A helical minibinder against a Coprothermobacter DUF501 protein

The starting design is a 67-residue minibinder that lays its second helix across the target, a DUF501 domain-containing protein from Coprothermobacter.

Target: MAQRSLDSIVEFQLDRPPRGNWWPRVFCPYGFPMVIETEPCLEDGTPFPTLFWLTCPYLKEEISRIESGPVKTNIIKEVRQDRVASAEELESESLYSEYLKRQGLNRELYIGGSRSPLTFKCIHALIAWYLVSHRGFAARLVLAGLESTYCEDKRCKLRHE

Starting binder: MLEKLEEMREEFLEFKKAFLEWLDEQKKNGEISYSEWISIRGGFQFFALQFLNELYEMEKKYEEENQ

The two are predicted to dock like this:
């Protein structure tokens, strides 16, 4: 019951079933998943290097606005202009790559599945990793600018009842 | 026990709202710098989610042990 119920919630949150095996890592104040972790390979052996996924509809929408607008460019500029911020971001990318290898994908890949660090390819992936690891300057900057990291209307409950 | 956990959640959420408003005012008034605001506000947003997640885990554990 609990796992099947969780499957339905995450499927609703993503508008599709998650690919591969997965489990929740972060929950919102109302008890719904916000971040799930997946295995680094699908059952057929296909690499699946994006391990952490934002599932909260509210937070996904907030990050989508940043990803599609000028704020993303400004964030990247701020990180690259500050040596301490750049070093923090590189450390975060290195730790992600090490985690990915420990989970079983023996490849040099970084956040968002990138072959190089600091591409900022996917802000959603940066946030998901930060919520699990507490690593990354760009993610901290994004979170600092949000009014809230979770919804006020318990929308995942209303949508499933 | 569940009543106490819910009280803690409610009190924390009220504190969180007040703290974020206070931080924004401190930045607006020049009492803290932009860099300080990023560090504190961004870090607090993460802490708040972790704390609320812990309350959820405690509720889940209590229900499992008493159901």
């Amino acid at each position: 019951m609990a796992q099947r119920s969780l499957d339905s919630i995450v499927e609703f949150q993503l508008d599709r079933p998650p690919r591969g095996n997965w489990w929740p890592r972060v929950f919102c104040p109302y008890g719904f998943p916000m971040v799930i972790e997946t295995e680094p390979c699908l059952e057929d052996g296909t690499p699946f290097p994006t391990l952490f996924w934002l599932t909260c509809p509210y937070l996904k929408e907030e990050i989508s606005r940043i990803e599609s607008g000028p704020v993303k460019t400004n964030i990247i500029k701020e990180v690259r202009q500050d040596r301490v911020a750049s070093a923090e971001e590189l450390e975060s990318e290195s730790l992600y790559s090490e985690y990915l290898k420990r989970q079983g994908l023996n490849r040099e890949l970084y956040i968002g599945g990138s072959r190089s660090p600091l591409t900022f390819k996917c802000i959603h992936a940066l946030i998901a990793w930060y919520l699990v690891s507490h690593r990354g300057f760009a993610a901290r900057l994004v979170l600092a600018g949000l009014e809230s990291t979770y919804c006020e209307d318990k929308r995942c409950k209303l949508r499933h009842e | 026990m569940l009543e106490k956990l819910e009280e803690m959640r409610e009190e924390f959420l009220e504190f969180k709202k007040a703290f974020l408003e206070w931080l924004d005012e401190q930045k607006k008034n020049g009492e803290i710098s932009y860099s300080e605001w990023i560090s504190i506000r961004g870090g607090f947003q993460f802490f708040a989610l972790q704390f609320l997640n812990e309350l959820y885990e405690m509720e889940k554990k209590y229900e499992e042990e008493n159901q």

The early part of that helix, with Trp37, Ile38 and Arg41, meets the target helix bearing Leu141 and Ala144. In the middle, binder Phe46 rests against target Tyr130, Leu131 and His134. Farther along, binder Leu49, Leu52, Asn53 and Tyr56 cover the target's strand and loop around Phe27 and Pro29. All structures and outcomes here come from computation, not experiment. Substitutions are always in the binder, and each design is compared with the working design, the best so far.

Predicted binding after p.Gln50Asp is worse than that of the starting design. Gln50 only grazes target Leu131, and aspartate finds no lasting partner. A short, charged side chain may be costly beside this hydrophobic residue.

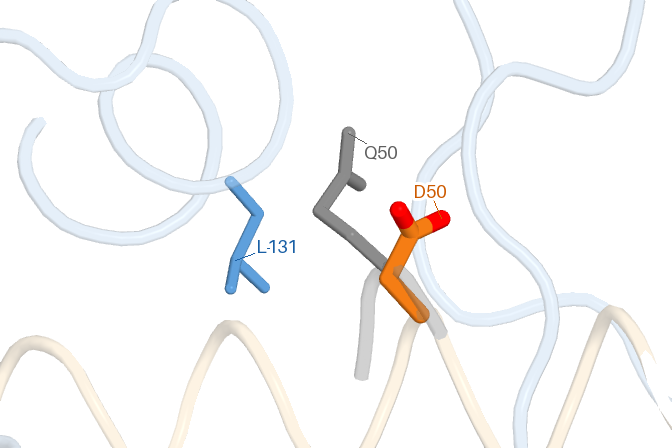
p.Gln50Asp near target Leu131, with the old side chain gray, the new one orange and target residues blue. Dashes in these pictures mark polar contacts in a single prediction; the discussion ignores those that don't recur across predictions.

The substitution p.Trp37Tyr is predicted to destabilize the complex. The indole lies against target Ala144, a contact tyrosine does not hold. Alanine offers little surface, and the larger ring probably reaches it better. Trp37 stays.

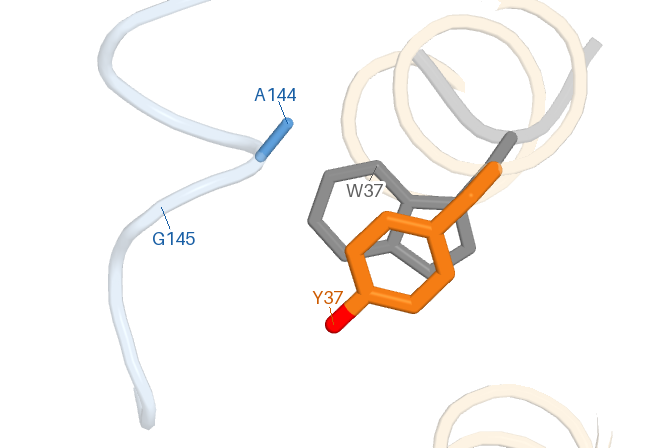
p.Trp37Tyr with target Ala144 and Gly145.

With p.Leu20Met + p.Ile38Thr + p.Arg41Lys, predicted binding strength holds about level. Met20 stays peripheral, and Thr38 touches target Phe137 and Arg140 as well as Leu141. Lys41 keeps arginine's hydrogen bond to the target backbone at Ala144 but drops the one at Leu146. Elsewhere, binder Ser39 gains a bond to target Arg140, while binder Asn53 leaves target Phe27. Gains and losses may cancel, and the set is not kept.

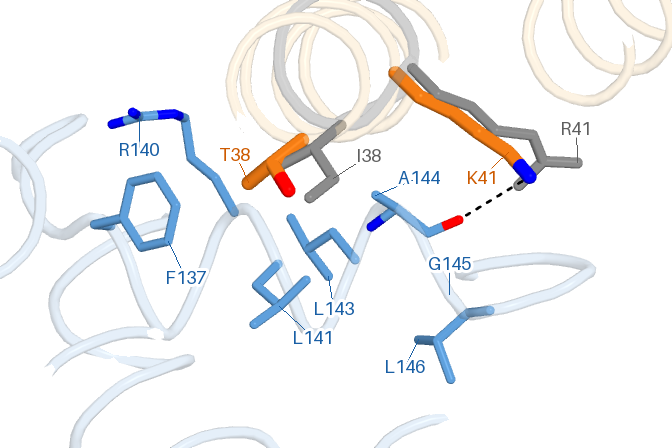
p.Ile38Thr and p.Arg41Lys with target Phe137, Arg140, Leu141, Ala144 and Leu146.

For p.Asn53His, we'd expect stronger binding than the working design's. Histidine keeps the contact with target Phe27 and adds a hydrogen bond to the backbone of Cys28. A ring that can both pack and bond seems well suited here, and His53 is carried forward.

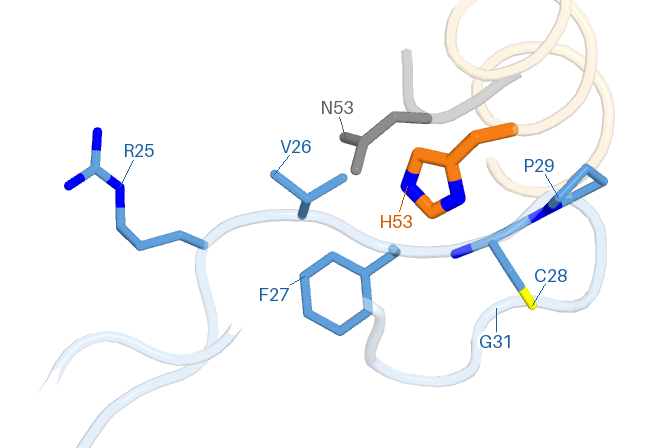
p.Asn53His with target Phe27, Cys28 and Pro29.

Modelled binding after p.Phe46Val is far better than the working design's. Phenylalanine was lying against target Leu131 and His134; valine sits against Tyr130 and His134. New hydrogen bonds join binder Gln45 to the backbone of target Leu143, and binder Gln50 to target His134. Removing the bulky ring plausibly lets the helix settle and its polar neighbours reach their partners. Val46 is kept.

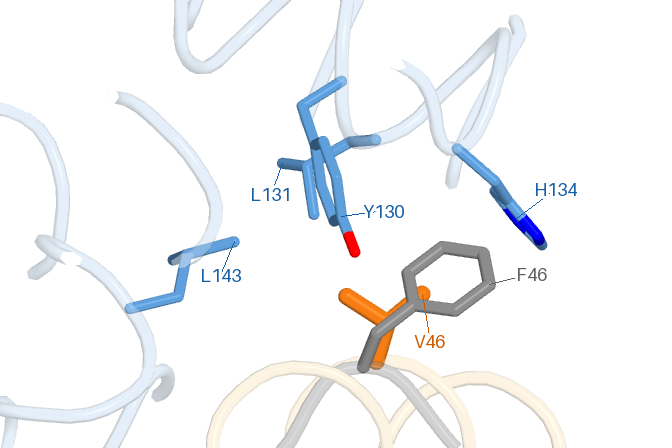
p.Phe46Val with target Tyr130, Leu131, His134 and Leu143.

Together, p.Leu13Val + p.Ser39Asn + p.Gly43Arg are predicted to stabilize the complex. Position 13 only brushes target Tyr150, before and after. Ser39 and Gly43 scarcely reached target Arg140, whereas Asn39 hydrogen-bonds to it and Arg43 lies against it, despite their like charges. Replacing glycine may also steady the helix. No single substitution can take the credit, and all three join the working design.

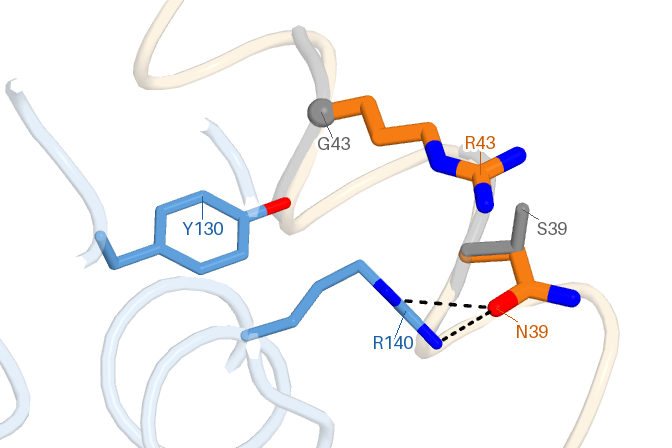
p.Gly43Arg and p.Ser39Asn with target Tyr130 and Arg140.

With p.Gln50Trp + p.Leu52Phe + p.Tyr56Leu, computed binding strength falls. Trp50 gives up the bond to target His134 and finds no steady replacement. Phe52 meets target Pro29 and Tyr150 just as leucine did, but Leu56 hardly reaches Tyr30 and Gly31, which tyrosine covered. Binder His53 also loses its backbone bond, and binder Leu49 its contact with target Thr149. This end of the helix appears to loosen, though the blame cannot be apportioned, and the set is dropped.

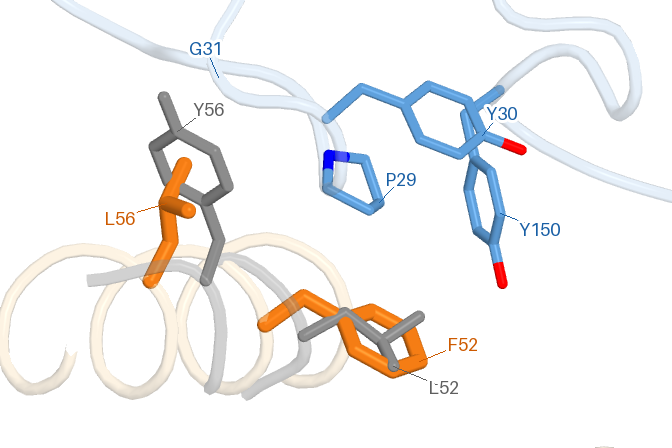
p.Leu52Phe and p.Tyr56Leu with target Pro29, Tyr30, Gly31 and Tyr150.

For p.Gln45Asn, we'd expect binding on par with the working design's. The shorter amide still bonds to the target backbone at Leu143 and touches Thr149, but no longer bonds to Leu146. That bond seems dispensable here. Gln45 remains.

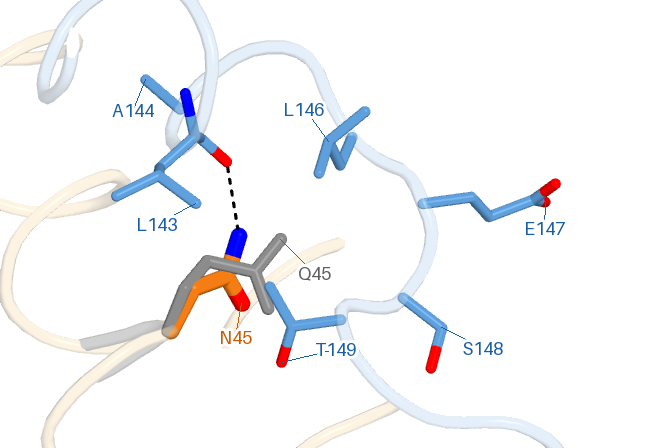
p.Gln45Asn with target Leu143, Leu146 and Thr149.

Predicted binding after p.His53Ile is far worse than the working design's. Isoleucine touches target Phe27, Cys28 and Pro29, but its side chain cannot hydrogen-bond to the Cys28 backbone. The contacts of binder Asn39 with target Arg140 and binder Leu49 with target Thr149 also go. With both asparagine and histidine faring better, this site seems to want a polar group, and His53 stays.

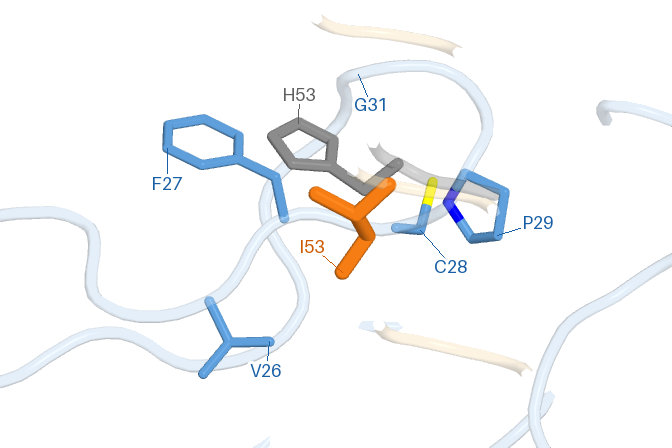
p.His53Ile with target Phe27, Cys28 and Pro29.

On its own, p.Arg41Lys leaves the complex's predicted stability about unchanged. Lysine again keeps the contact and backbone bond with target Ala144 while losing the bond to Leu146. A long, positively charged donor apparently suffices. Arg41 is retained.

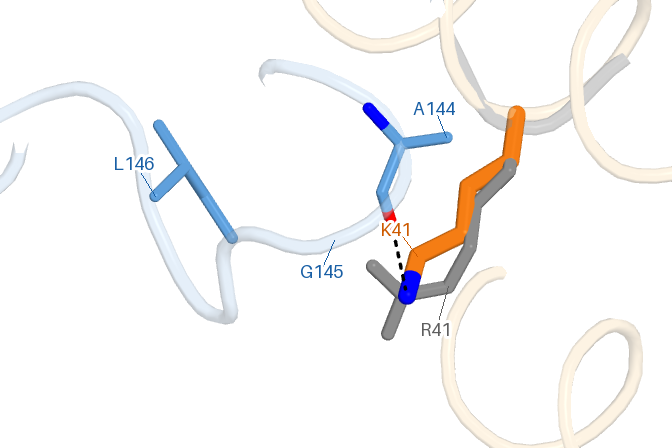
p.Arg41Lys with target Ala144, Gly145 and Leu146.

With p.Ile38Val, modelled binding strength persists. Valine meets target Phe137, Arg140 and Leu141, just as isoleucine does in the working design, so the extra carbon probably adds little. Ile38 stays.

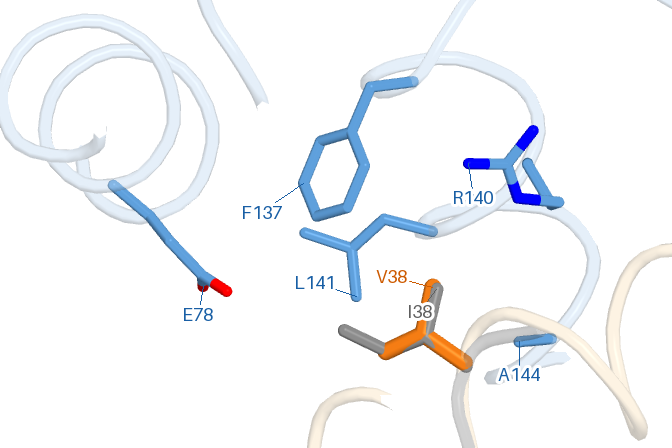
p.Ile38Val with target Phe137, Arg140 and Leu141.

For p.Tyr34Lys, we'd expect binding to match the working design's. Tyrosine leans on target Glu78 and hydrogen-bonds to it; lysine forms a salt bridge instead. The two ways of engaging the carboxylate look interchangeable, and Tyr34 remains.

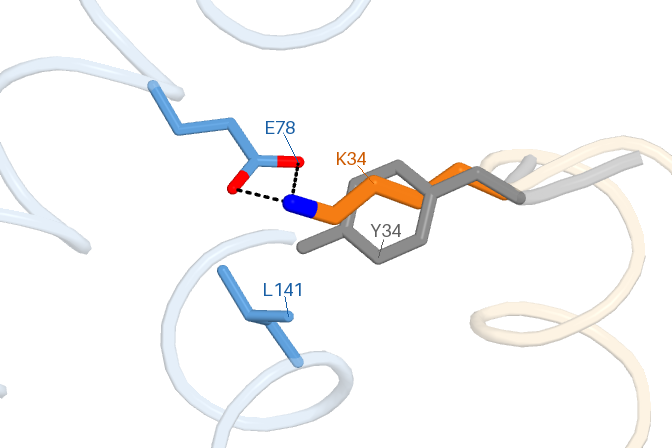
p.Tyr34Lys with target Glu78 and Leu141.

Computed binding after p.Gln50Met is level with the working design's. Methionine trades the hydrogen bond to target His134 for packing against its ring. Given the earlier aspartate result, length and neutrality may matter more than the bond itself. Gln50 is retained.

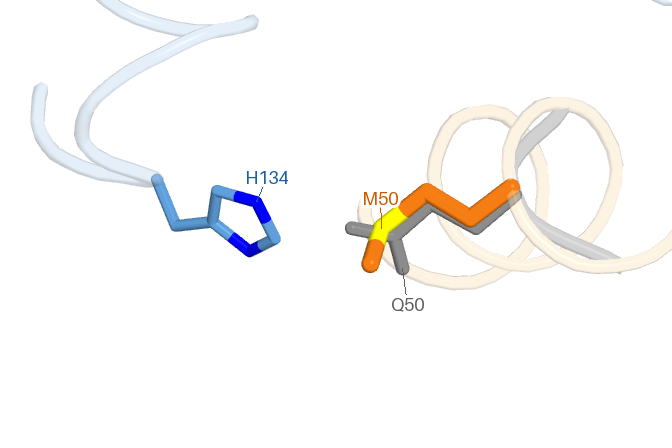
p.Gln50Met with target His134.

The substitution p.Arg41Phe is predicted to destabilize the complex greatly. The ring still touches target Ala144 but cannot donate hydrogen bonds to the backbone there or at Leu146. Binder Asn39 and Arg43 lose their contacts with target Arg140, and binder Gln45 its bond to target Leu146. New contacts, from binder Tyr34 to target Leu141 and the binder's Gly42 backbone to target Tyr130, evidently do not compensate. Arg41 stays.

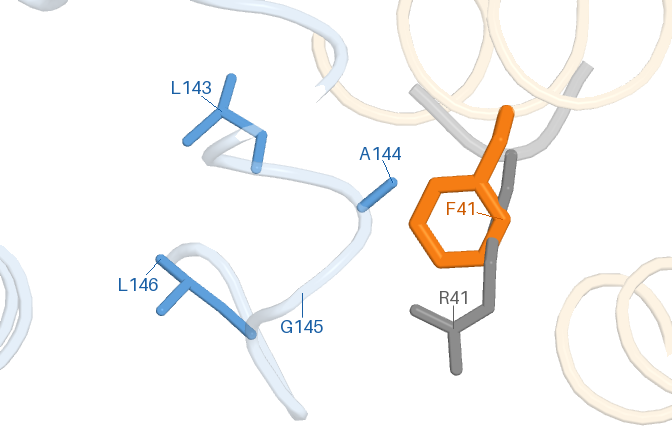
p.Arg41Phe with target Ala144, Gly145 and Leu146.

With p.Lys60Tyr, predicted binding strength holds steady. Either side chain merely skims target Met1, so this position probably lies too far out to matter. The substitution is not kept.

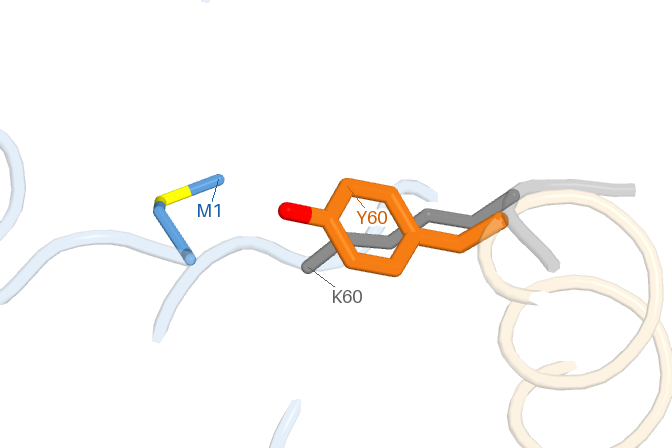
p.Lys60Tyr with target Met1.

For p.Arg41Gln, we'd expect far weaker binding than the working design's. Glutamine touches target Ala144 but makes neither of arginine's backbone bonds, and binder His53 loses its bond to target Cys28. Polarity alone seems insufficient. Target Ala144 lies at the C-terminal end of a helix, where free carbonyls welcome a positive charge, which could explain why lysine serves while glutamine and phenylalanine do not.

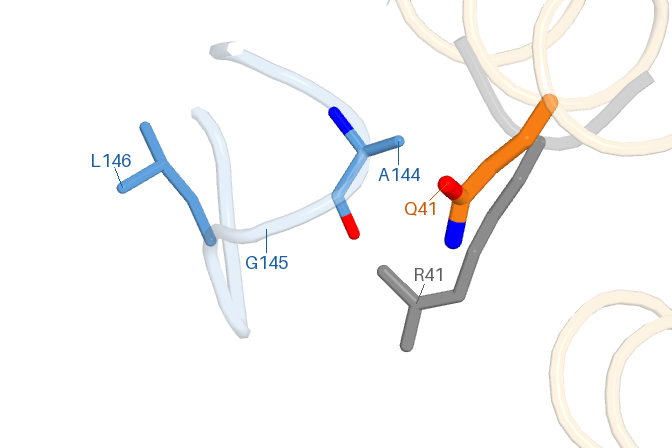
p.Arg41Gln with target Ala144, Gly145 and Leu146.

The best design overall carries p.Leu13Val + p.Ser39Asn + p.Gly43Arg + p.Phe46Val + p.Asn53His. It is predicted to bind far better than the start, with a confidently modelled interface.

Final binder: MLEKLEEMREEFVEFKKAFLEWLDEQKKNGEISYSEWINIRGRFQVFALQFLHELYEMEKKYEEENQ

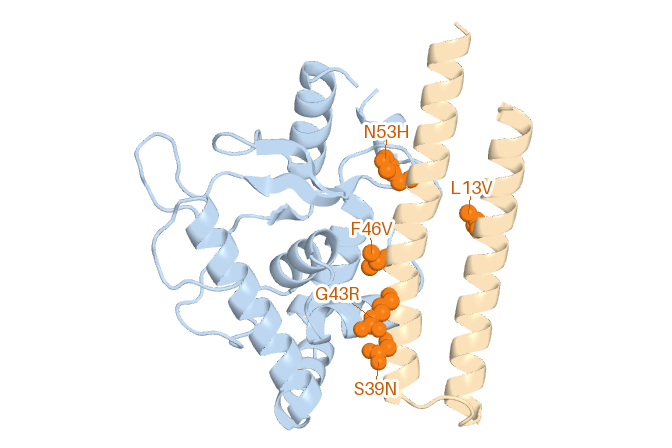
The final complex, with the target pale blue, the binder pale orange and side chains that differ from the start as orange spheres.

The predictions favor a helix anchored to the target's backbone by arginine or lysine at binder position 41, near target Ala144, and by histidine at 53, beside target Phe27 and Cys28. Between them, they favor a small hydrophobic residue such as valine at 46, facing target Tyr130 and His134, flanked by an amide at 45 and glutamine or methionine at 50. Trp37 is worth keeping, and Leu49, Leu52 and Tyr56 supply the packing around the target's Pro29 loop. Asn39 and Arg43, beside target Arg140, are supported only as a set with Val13. Positions 34, 38 and 60 tolerate the alternatives tried. The predictions argue against an uncharged residue at 41, a purely aliphatic one at 53, a bulky ring at 46, aspartate at 50, tyrosine at 37, and the combination of Trp50, Phe52 and Leu56.